# Mutating a minibinder against HycI

The target is the hydrogenase maturation peptidase HycI from a Thermoplasmatota archaeon.

Target sequence: MPDKLLLGVGNDIRGDDAVGEAVVREFDSKEWDTIDCGSVPENHITLIEEDLYELVVIVDAAHMELEPGEIRIVPRELLGVFTMSTHALPLSTVMDFLDKKVGEVFLIGIQPKDMSLKEGMTPELKKAKNKMIELLNSGRWRDIPKLKKK

Starting binder: MELSREERKEIILELARRGISALSEYAEKNGQPKRIEESFEQFMEQLEARLENDEDDEDIISSIRQFILIMLYLIKENQ

In silico complex, binder last:
């Protein structure tokens, strides 16, 4: 059983807000379990048993005041400063819940360009999705820059 | 007699409001009203949007149940 879990959060009818789900749907690895949470991470994370995973990584679109497609590790303390994607449960609450149950929790934000009501991501976000998958497969996702307060 | 879609939405929202009211009282007794209250408000706003978009009622009810469980867990663990 893998000891790493990848959670994709987003809304695939809202343009680039699909990026977290797209990463999860296309990522395939024997080292990771994956869950496509859509916009309702609360319906999936309560099923996670304590101490089952050493690592959980959450991928979501995040307005970080960066160029479209930029990827950052988002520290828990910056979630109130920047606007995350729209979903029912704040990601800070998701991370707090997971932090009680697993070894490490990381949030990776991808800067969207267009989140209007439509299917399909912009070219910049499709490229960022592929980059995110490459980083996960190589183990170099830990080298992703941390988001910094200005 | 079958309930209308609108009657089902009203019932679902009322269940959520009552559950959140009970959670809010519990959170206040445990010294956590502002942070938890903000999560309740955000959850309710999103729940209303999901009902207006005709999302499946059972998925919405599951979200309410899971939200209540998550918030109870967090209130308990922040003691």

All structures and outcomes here are computed predictions, not measurements.

## S39F and Q42L

The starting binder is the first template. Its S39 (helix 2) hydrogen-bonds to target T93, and its loop residue Q42 rests against target P90. What would you anticipate for binding from S39F with Q42L?

Prediction: A decline, so the template stays. No reliable pose emerges. Losing serine's hydroxyl or adding bulk may be responsible, but the mutations are not separated.

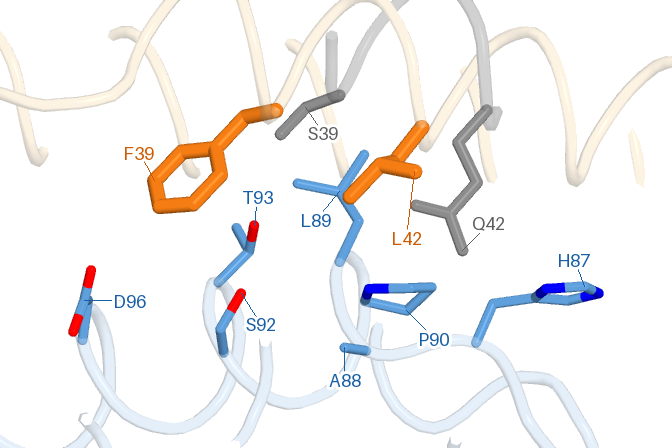
S39F and Q42L near target P90 and T93, with old side chains gray, new ones orange and target residues blue. Throughout, dashed lines are the polar contacts of just the one model drawn; the text follows the consensus of the predictions, so the two can differ.

## F43Y and E55A

Binder F43 (helix 3) grazes target E42 and A88, while loop residue E55 has no steady partner. Is the predicted effect of F43Y with E55A positive, negative or null?

Prediction: Positive, and this mutant becomes the template. Y43 packs against target A88 and L89, the likelier source of the gain, since A55 remains unengaged. Binder D59 gains contacts with target V40 and N43, while binder S39 loses its hydrogen bond.

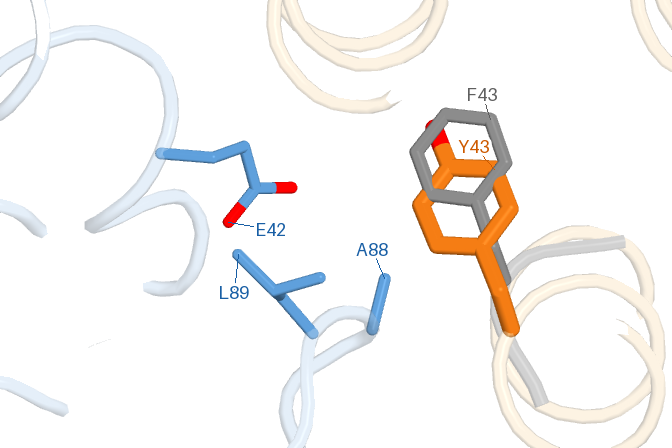
F43Y with target E42, A88 and L89.

## R50H and Q66N

Binder R50 (helix 3) lies against target A88. Q66 (helix 4) packs on target E42, N43 and T46, hydrogen-bonding to T46. What would you expect R50H with Q66N to do to binding?

Prediction: Probably strengthen it, and both carry forward. H50 adds a hydrogen bond to target S39, and N66 bonds to both N43 and T46, although binder S62 loses its bond to N43. Shorter polar side chains may suit these partners.

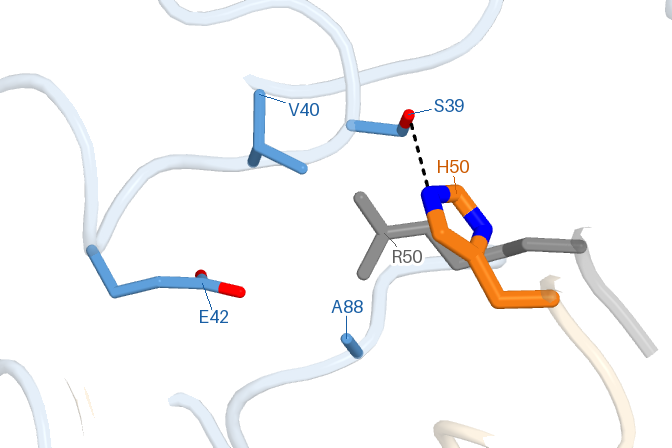
R50H with target S39, V40, E42 and A88.

## Y43F, Q46R and N66F

On binder helix 3, Y43 contacts target A88 and L89, and Q46 contacts A88. N66 bonds to target N43 and T46. Is a Y43F, Q46R, N66F mutant predicted to out-bind the template?

Prediction: No, it falls far short, without a dependable pose. Phenylalanine cannot make N66's side-chain hydrogen bonds, though all three mutations could contribute.

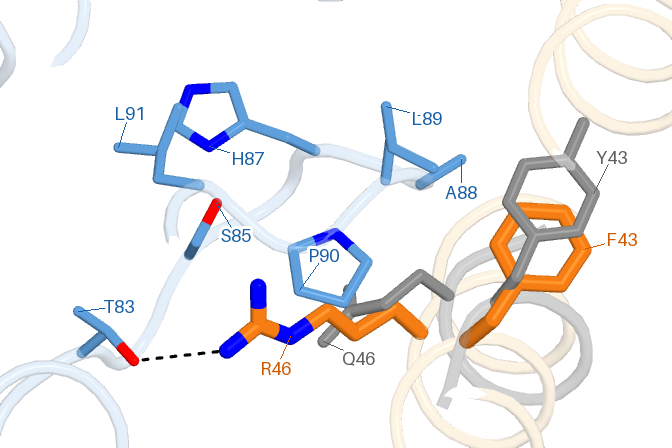
Q46R and Y43F near target H87, A88, L89 and P90.

## Y43F, M71K, Y73Q and E77K

Binder Y43 contacts target A88 and L89. On helix 4, M71 brushes target T93, Y73 bonds to E50 and packs against F97, K100 and K101, and E77 meets K100. What would you anticipate from these four mutations?

Prediction: A large decline, with no trustworthy pose. Plausibly, Q73 sacrifices aromatic packing and K77 repels the target's lysines, but neither is tested alone.

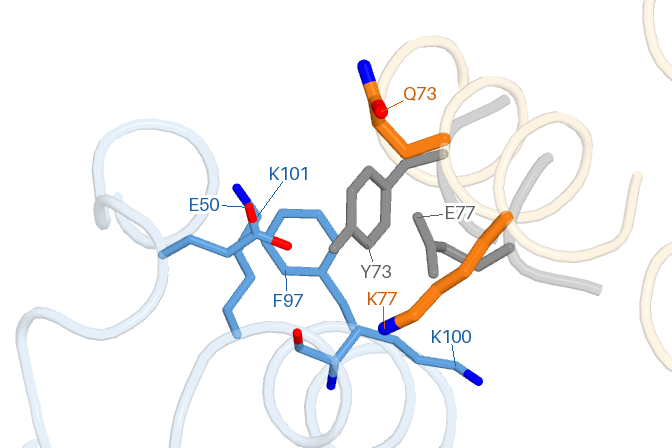
Y73Q and E77K overlaid on the template's pose, with target E50, F97, K100 and K101.

## Q46T and N66E

Binder Q46 packs against target A88, and N66 bonds to target N43 and T46. Is the predicted effect of Q46T with N66E positive, negative or null?

Prediction: Negative. Binder T46 only skims target L89 and P90. E66 keeps the bond to target T46 but loses N43, which binder S62 picks up. Placing a negative charge beside target E42 may also hurt.

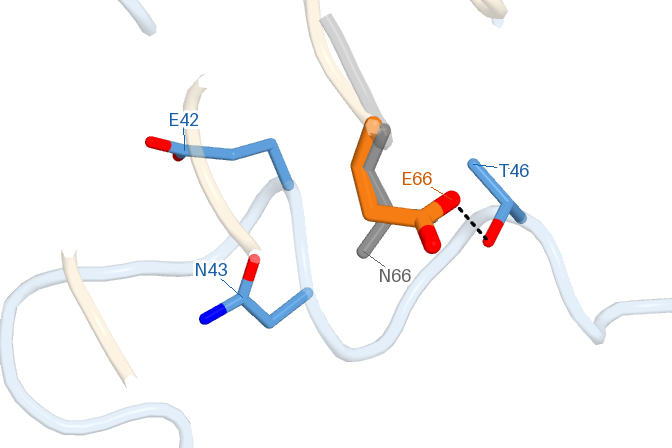
N66E with target E42, N43 and T46.

## N53L, D57E and S62D

Binder N53 (helix 3) grazes target R14. On helix 4, D57 has no steady partner and S62 brushes target N43. What would you expect N53L, D57E and S62D to do to binding?

Prediction: Probably strengthen it, and all three join the template. The contacts are essentially unchanged and do not explain the gain.

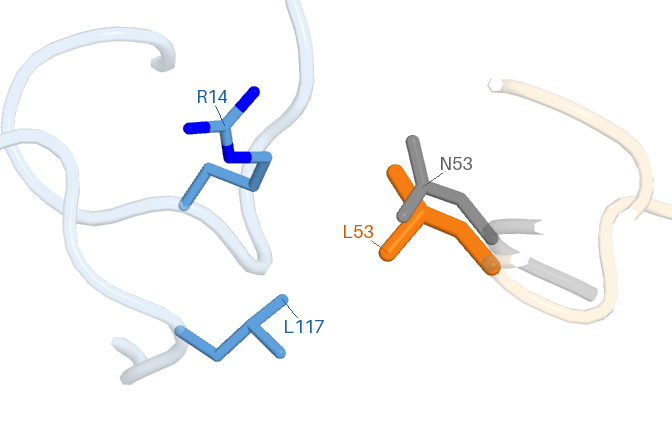
N53L with target R14 and L117.

## N66P and N78K

On binder helix 4, N66 bonds to target N43 and T46, while N78 just reaches target K100. Is N66P with N78K predicted to out-bind the template?

Prediction: No, it falls far short, and its pose is uncertain. Proline lacks the side-chain amide and tends to disrupt helices, while K78 may repel K100.

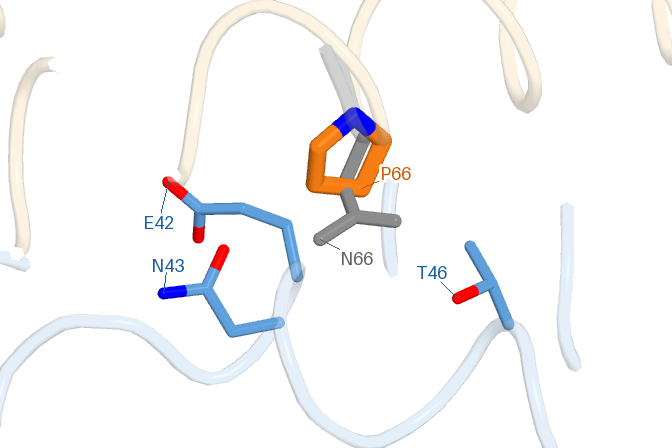
N66P with target E42, N43 and T46.

## Y43F and Y73A

Binder Y43 rests on target A88 and L89, and Y73 on target F97, K100 and K101. What would you anticipate for binding from Y43F with Y73A?

Prediction: A decline. F43 keeps both partners, but A73 only grazes F97. Losing a broad aromatic surface probably matters, though Y43F may share the cost.

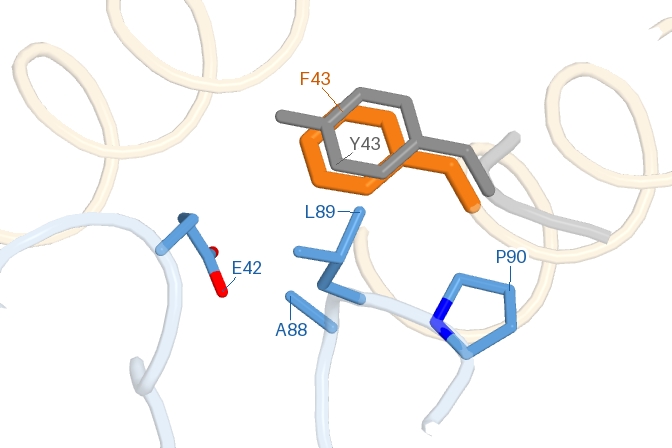
Y43F with target E42, A88, L89 and P90.

## R35S and S63H

Binder R35 (helix 2) sits near the like-charged target R76. S63 (helix 4) hydrogen-bonds to target E42 and makes a backbone bond with N43. Is the predicted effect of R35S with S63H positive, negative or null?

Prediction: Strongly negative. S35 has no steady partner. H63 retains the E42 bond and touches target V40, but backbone bonds to N43 disappear, as do the binder's Y43 contact with L89 and H50 bond to target S39. Despite some new packing elsewhere, histidine's bulk may be displacing the interface.

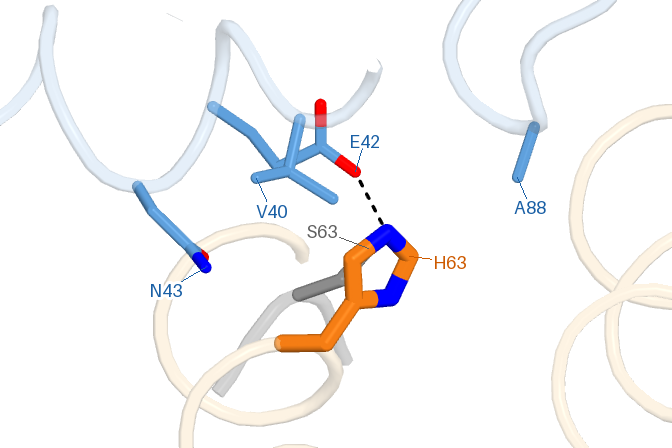
S63H with target V40, E42, N43 and A88.

## R35A

Binder R35 still lies near target R76. What would you expect R35A alone to do to binding?

Prediction: Probably nothing, so the template stays. A35 makes no steady contact. The arginine seems dispensable, which points toward S63H as the main problem in the previous mutant.

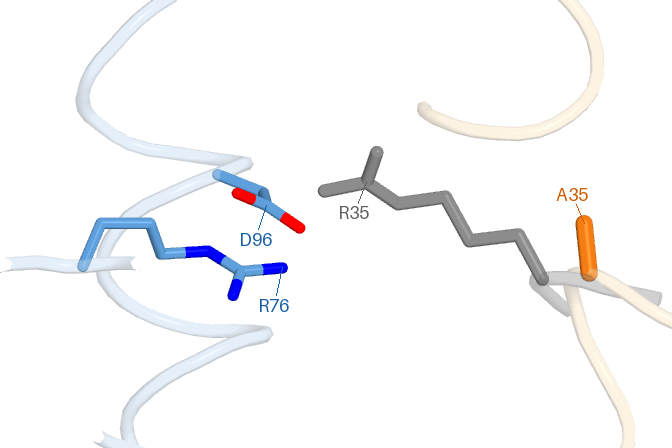
R35A with target R76 and D96.

## F67M

Binder F67 (helix 4) packs against target L89. Is F67M predicted to out-bind the template?

Prediction: Yes, and it becomes the template. M67 keeps the contact, and binder I70 now reaches L89 too. A flexible hydrophobic chain may fit around this leucine better than a rigid ring.

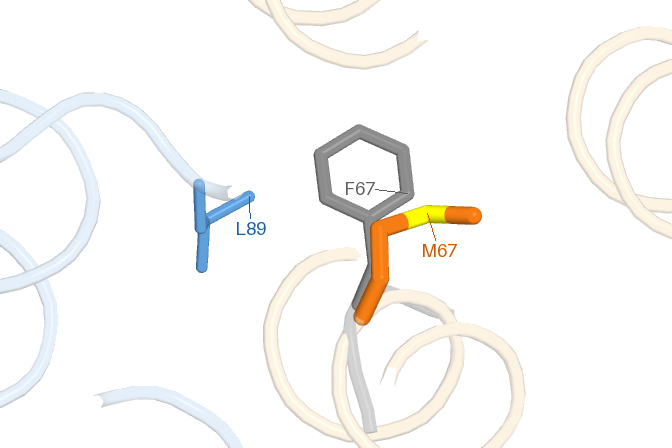
F67M with target L89.

## I11A and I60L

Neither binder I11 (helix 1) nor I60 (helix 4) steadily contacts the target. What would you anticipate for binding from I11A with I60L?

Prediction: Essentially no change, and neither is kept. A11 stays unengaged and L60 only skims target V40, apparently too little to matter.

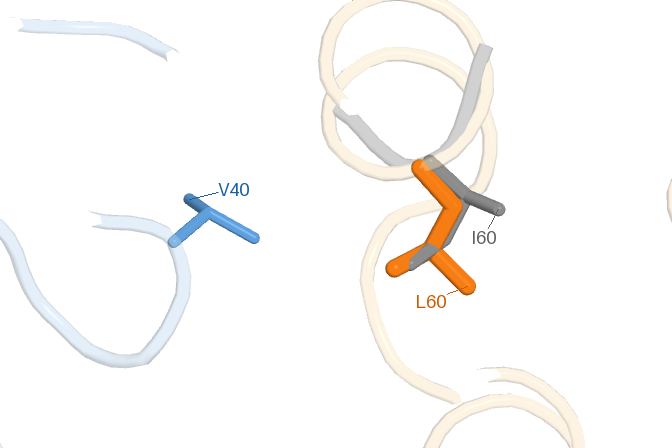
I60L with target V40.

## A49E and D59E

Binder A49 (helix 3) has no steady partner, and D59 (helix 4) makes a backbone hydrogen bond with target N43. Is the predicted effect of A49E with D59E positive, negative or null?

Prediction: Null, so the template stays. E49 forms a salt bridge with target R14, and E59 keeps the backbone bond while touching target V40. These additions may do little more than repay the cost of shedding water.

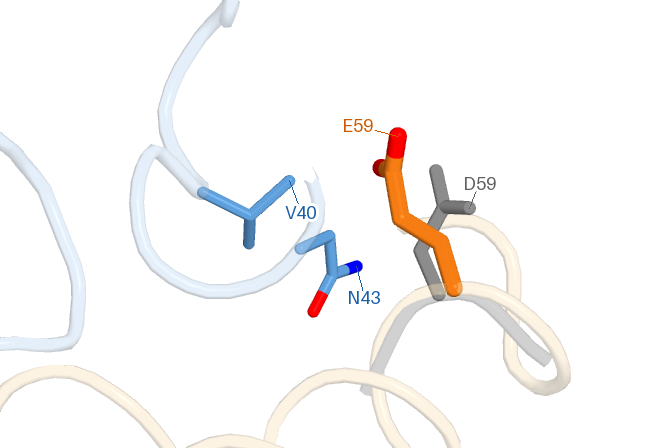
D59E with target V40 and N43.

## Y43F

Binder Y43 packs against target A88 and L89. What would you expect Y43F alone to do to binding?

Prediction: Probably weaken it. F43 has the same partners, so the contacts do not explain the loss. This mutant does isolate a predicted preference for tyrosine's hydroxyl, suggesting that Y43F contributes to the earlier declines that include it.

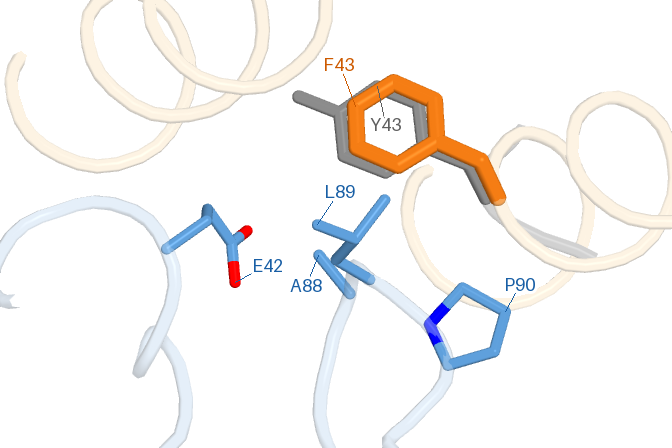
Y43F with target E42, A88, L89 and P90.

## I36V, E38S, F40L and A49E

Binder I36 and E38 (helix 2), F40 (loop) and A49 (helix 3) all lack steady target contacts. Is the I36V, E38S, F40L, A49E mutant predicted to out-bind the template?

Prediction: Yes, and all four carry forward. V36 and S38 stay unengaged, L40 grazes target L89 and P90, and E49 pairs with target R14. Binder S39 now bonds to target T93 through the backbone, while binder Q42 and I70 lose P90 and L89, respectively. The same salt bridge brings no gain alongside D59E, so repacking around the loop may contribute.

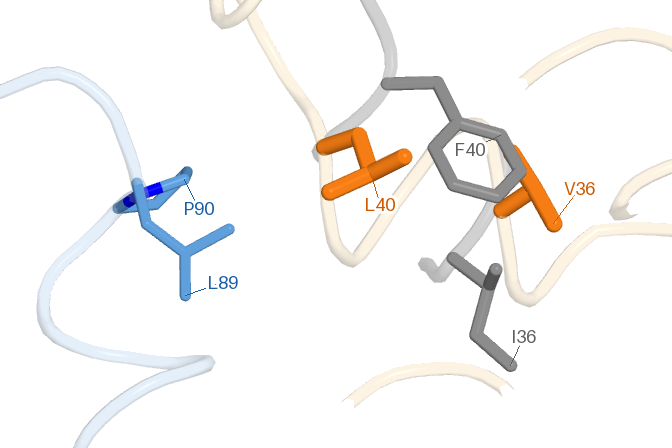
F40L and I36V with target L89 and P90.

## E49Y, N66H, I70F and M71R

Binder E49 pairs with target R14. On helix 4, N66 bonds to target N43 and T46, I70 packs against E42, I45, T46 and F97, and M71 brushes T93. What would you anticipate from these four mutations?

Prediction: A large decline, with no reliable pose. Rings at 66 and 70 may crowd a closely fitted surface, and tyrosine cannot form the salt bridge, but no single cause is isolated.

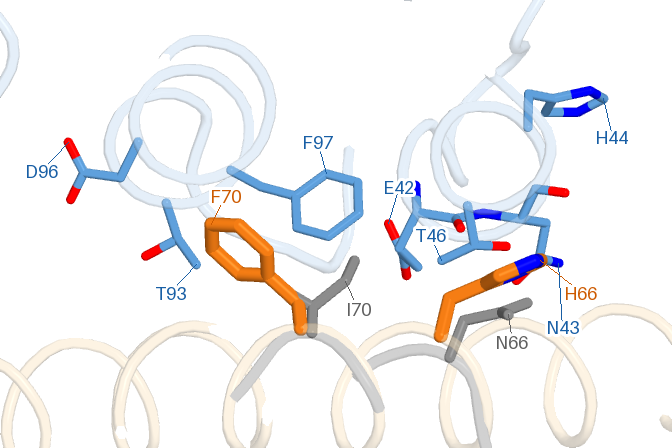
I70F and N66H overlaid on the template's pose, near target E42, N43, T46 and F97.

## L40N, L53F and D59Q

Binder L40 grazes target L89 and P90, L53 now packs against target L117, and D59 has its backbone bond with target N43. Is the predicted effect of L40N, L53F and D59Q positive, negative or null?

Prediction: Negative. N40 loses contact and F53 only brushes R14 and L117, while Q59 keeps its bond and adds target V40. Gains elsewhere, including a salt bridge from binder R35 to target D96, seem not to offset the lost leucine contacts.

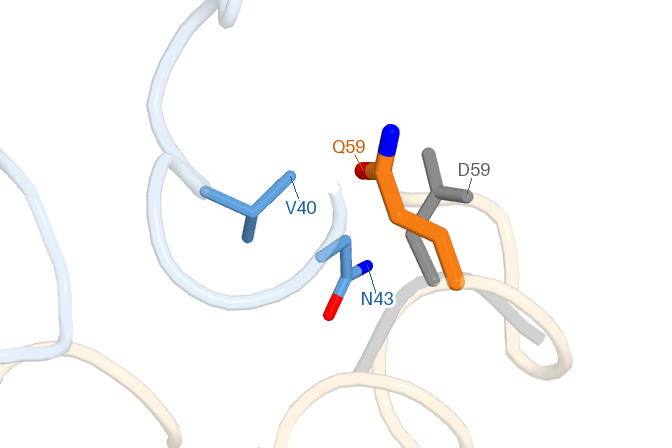
D59Q with target V40 and N43.

## The overall best design

The best design is the template established by I36V, E38S, F40L and A49E. It also carries F43Y, R50H, N53L, E55A, D57E, S62D, Q66N and F67M, and is predicted to bind far better than the start, with a confidently modelled interface.

Final binder: MELSREERKEIILELARRGISALSEYAEKNGQPKRVESSLEQYMEQLEEHLELDADEEDIIDSIRNMILIMLYLIKENQ

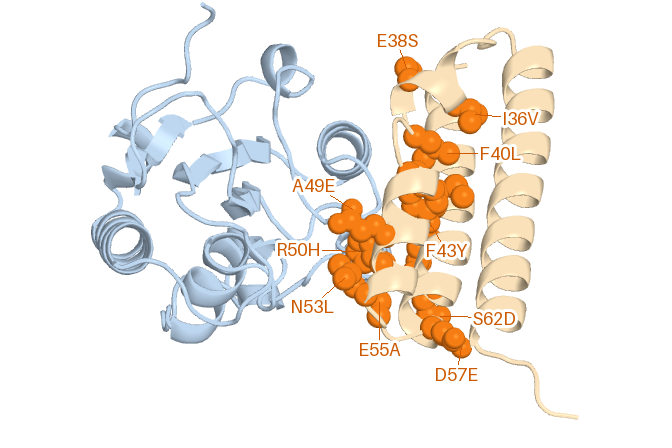
The final complex, with the target pale blue, the binder pale orange and side chains that differ from the start as orange spheres.

## What HycI wants from a binder

Binder helices 3 and 4 carry most of the modelled interface. Against target E42, N43 and T46, the predictions favor compact polar residues, serine at binder 63 and asparagine at 66. Beside them they favor hydrophobic packing, with M67 on target L89, I70 on I45 and F97, and Y73 on F97 and K100.

Around target H87, A88 and L89, the favored binder residues are Y43, Q46 and H50, the last also bonding to target S39. Binder L53 meets target L117, and E49 pairs with R14, though that bridge has no isolated benefit.

The predictions argue against phenylalanine at binder 43. Less certainly, because these mutations come in groups, they disfavor rings at 63, 66 and 70, proline or glutamate at 66, shrinking Y73, and lysines facing target K100.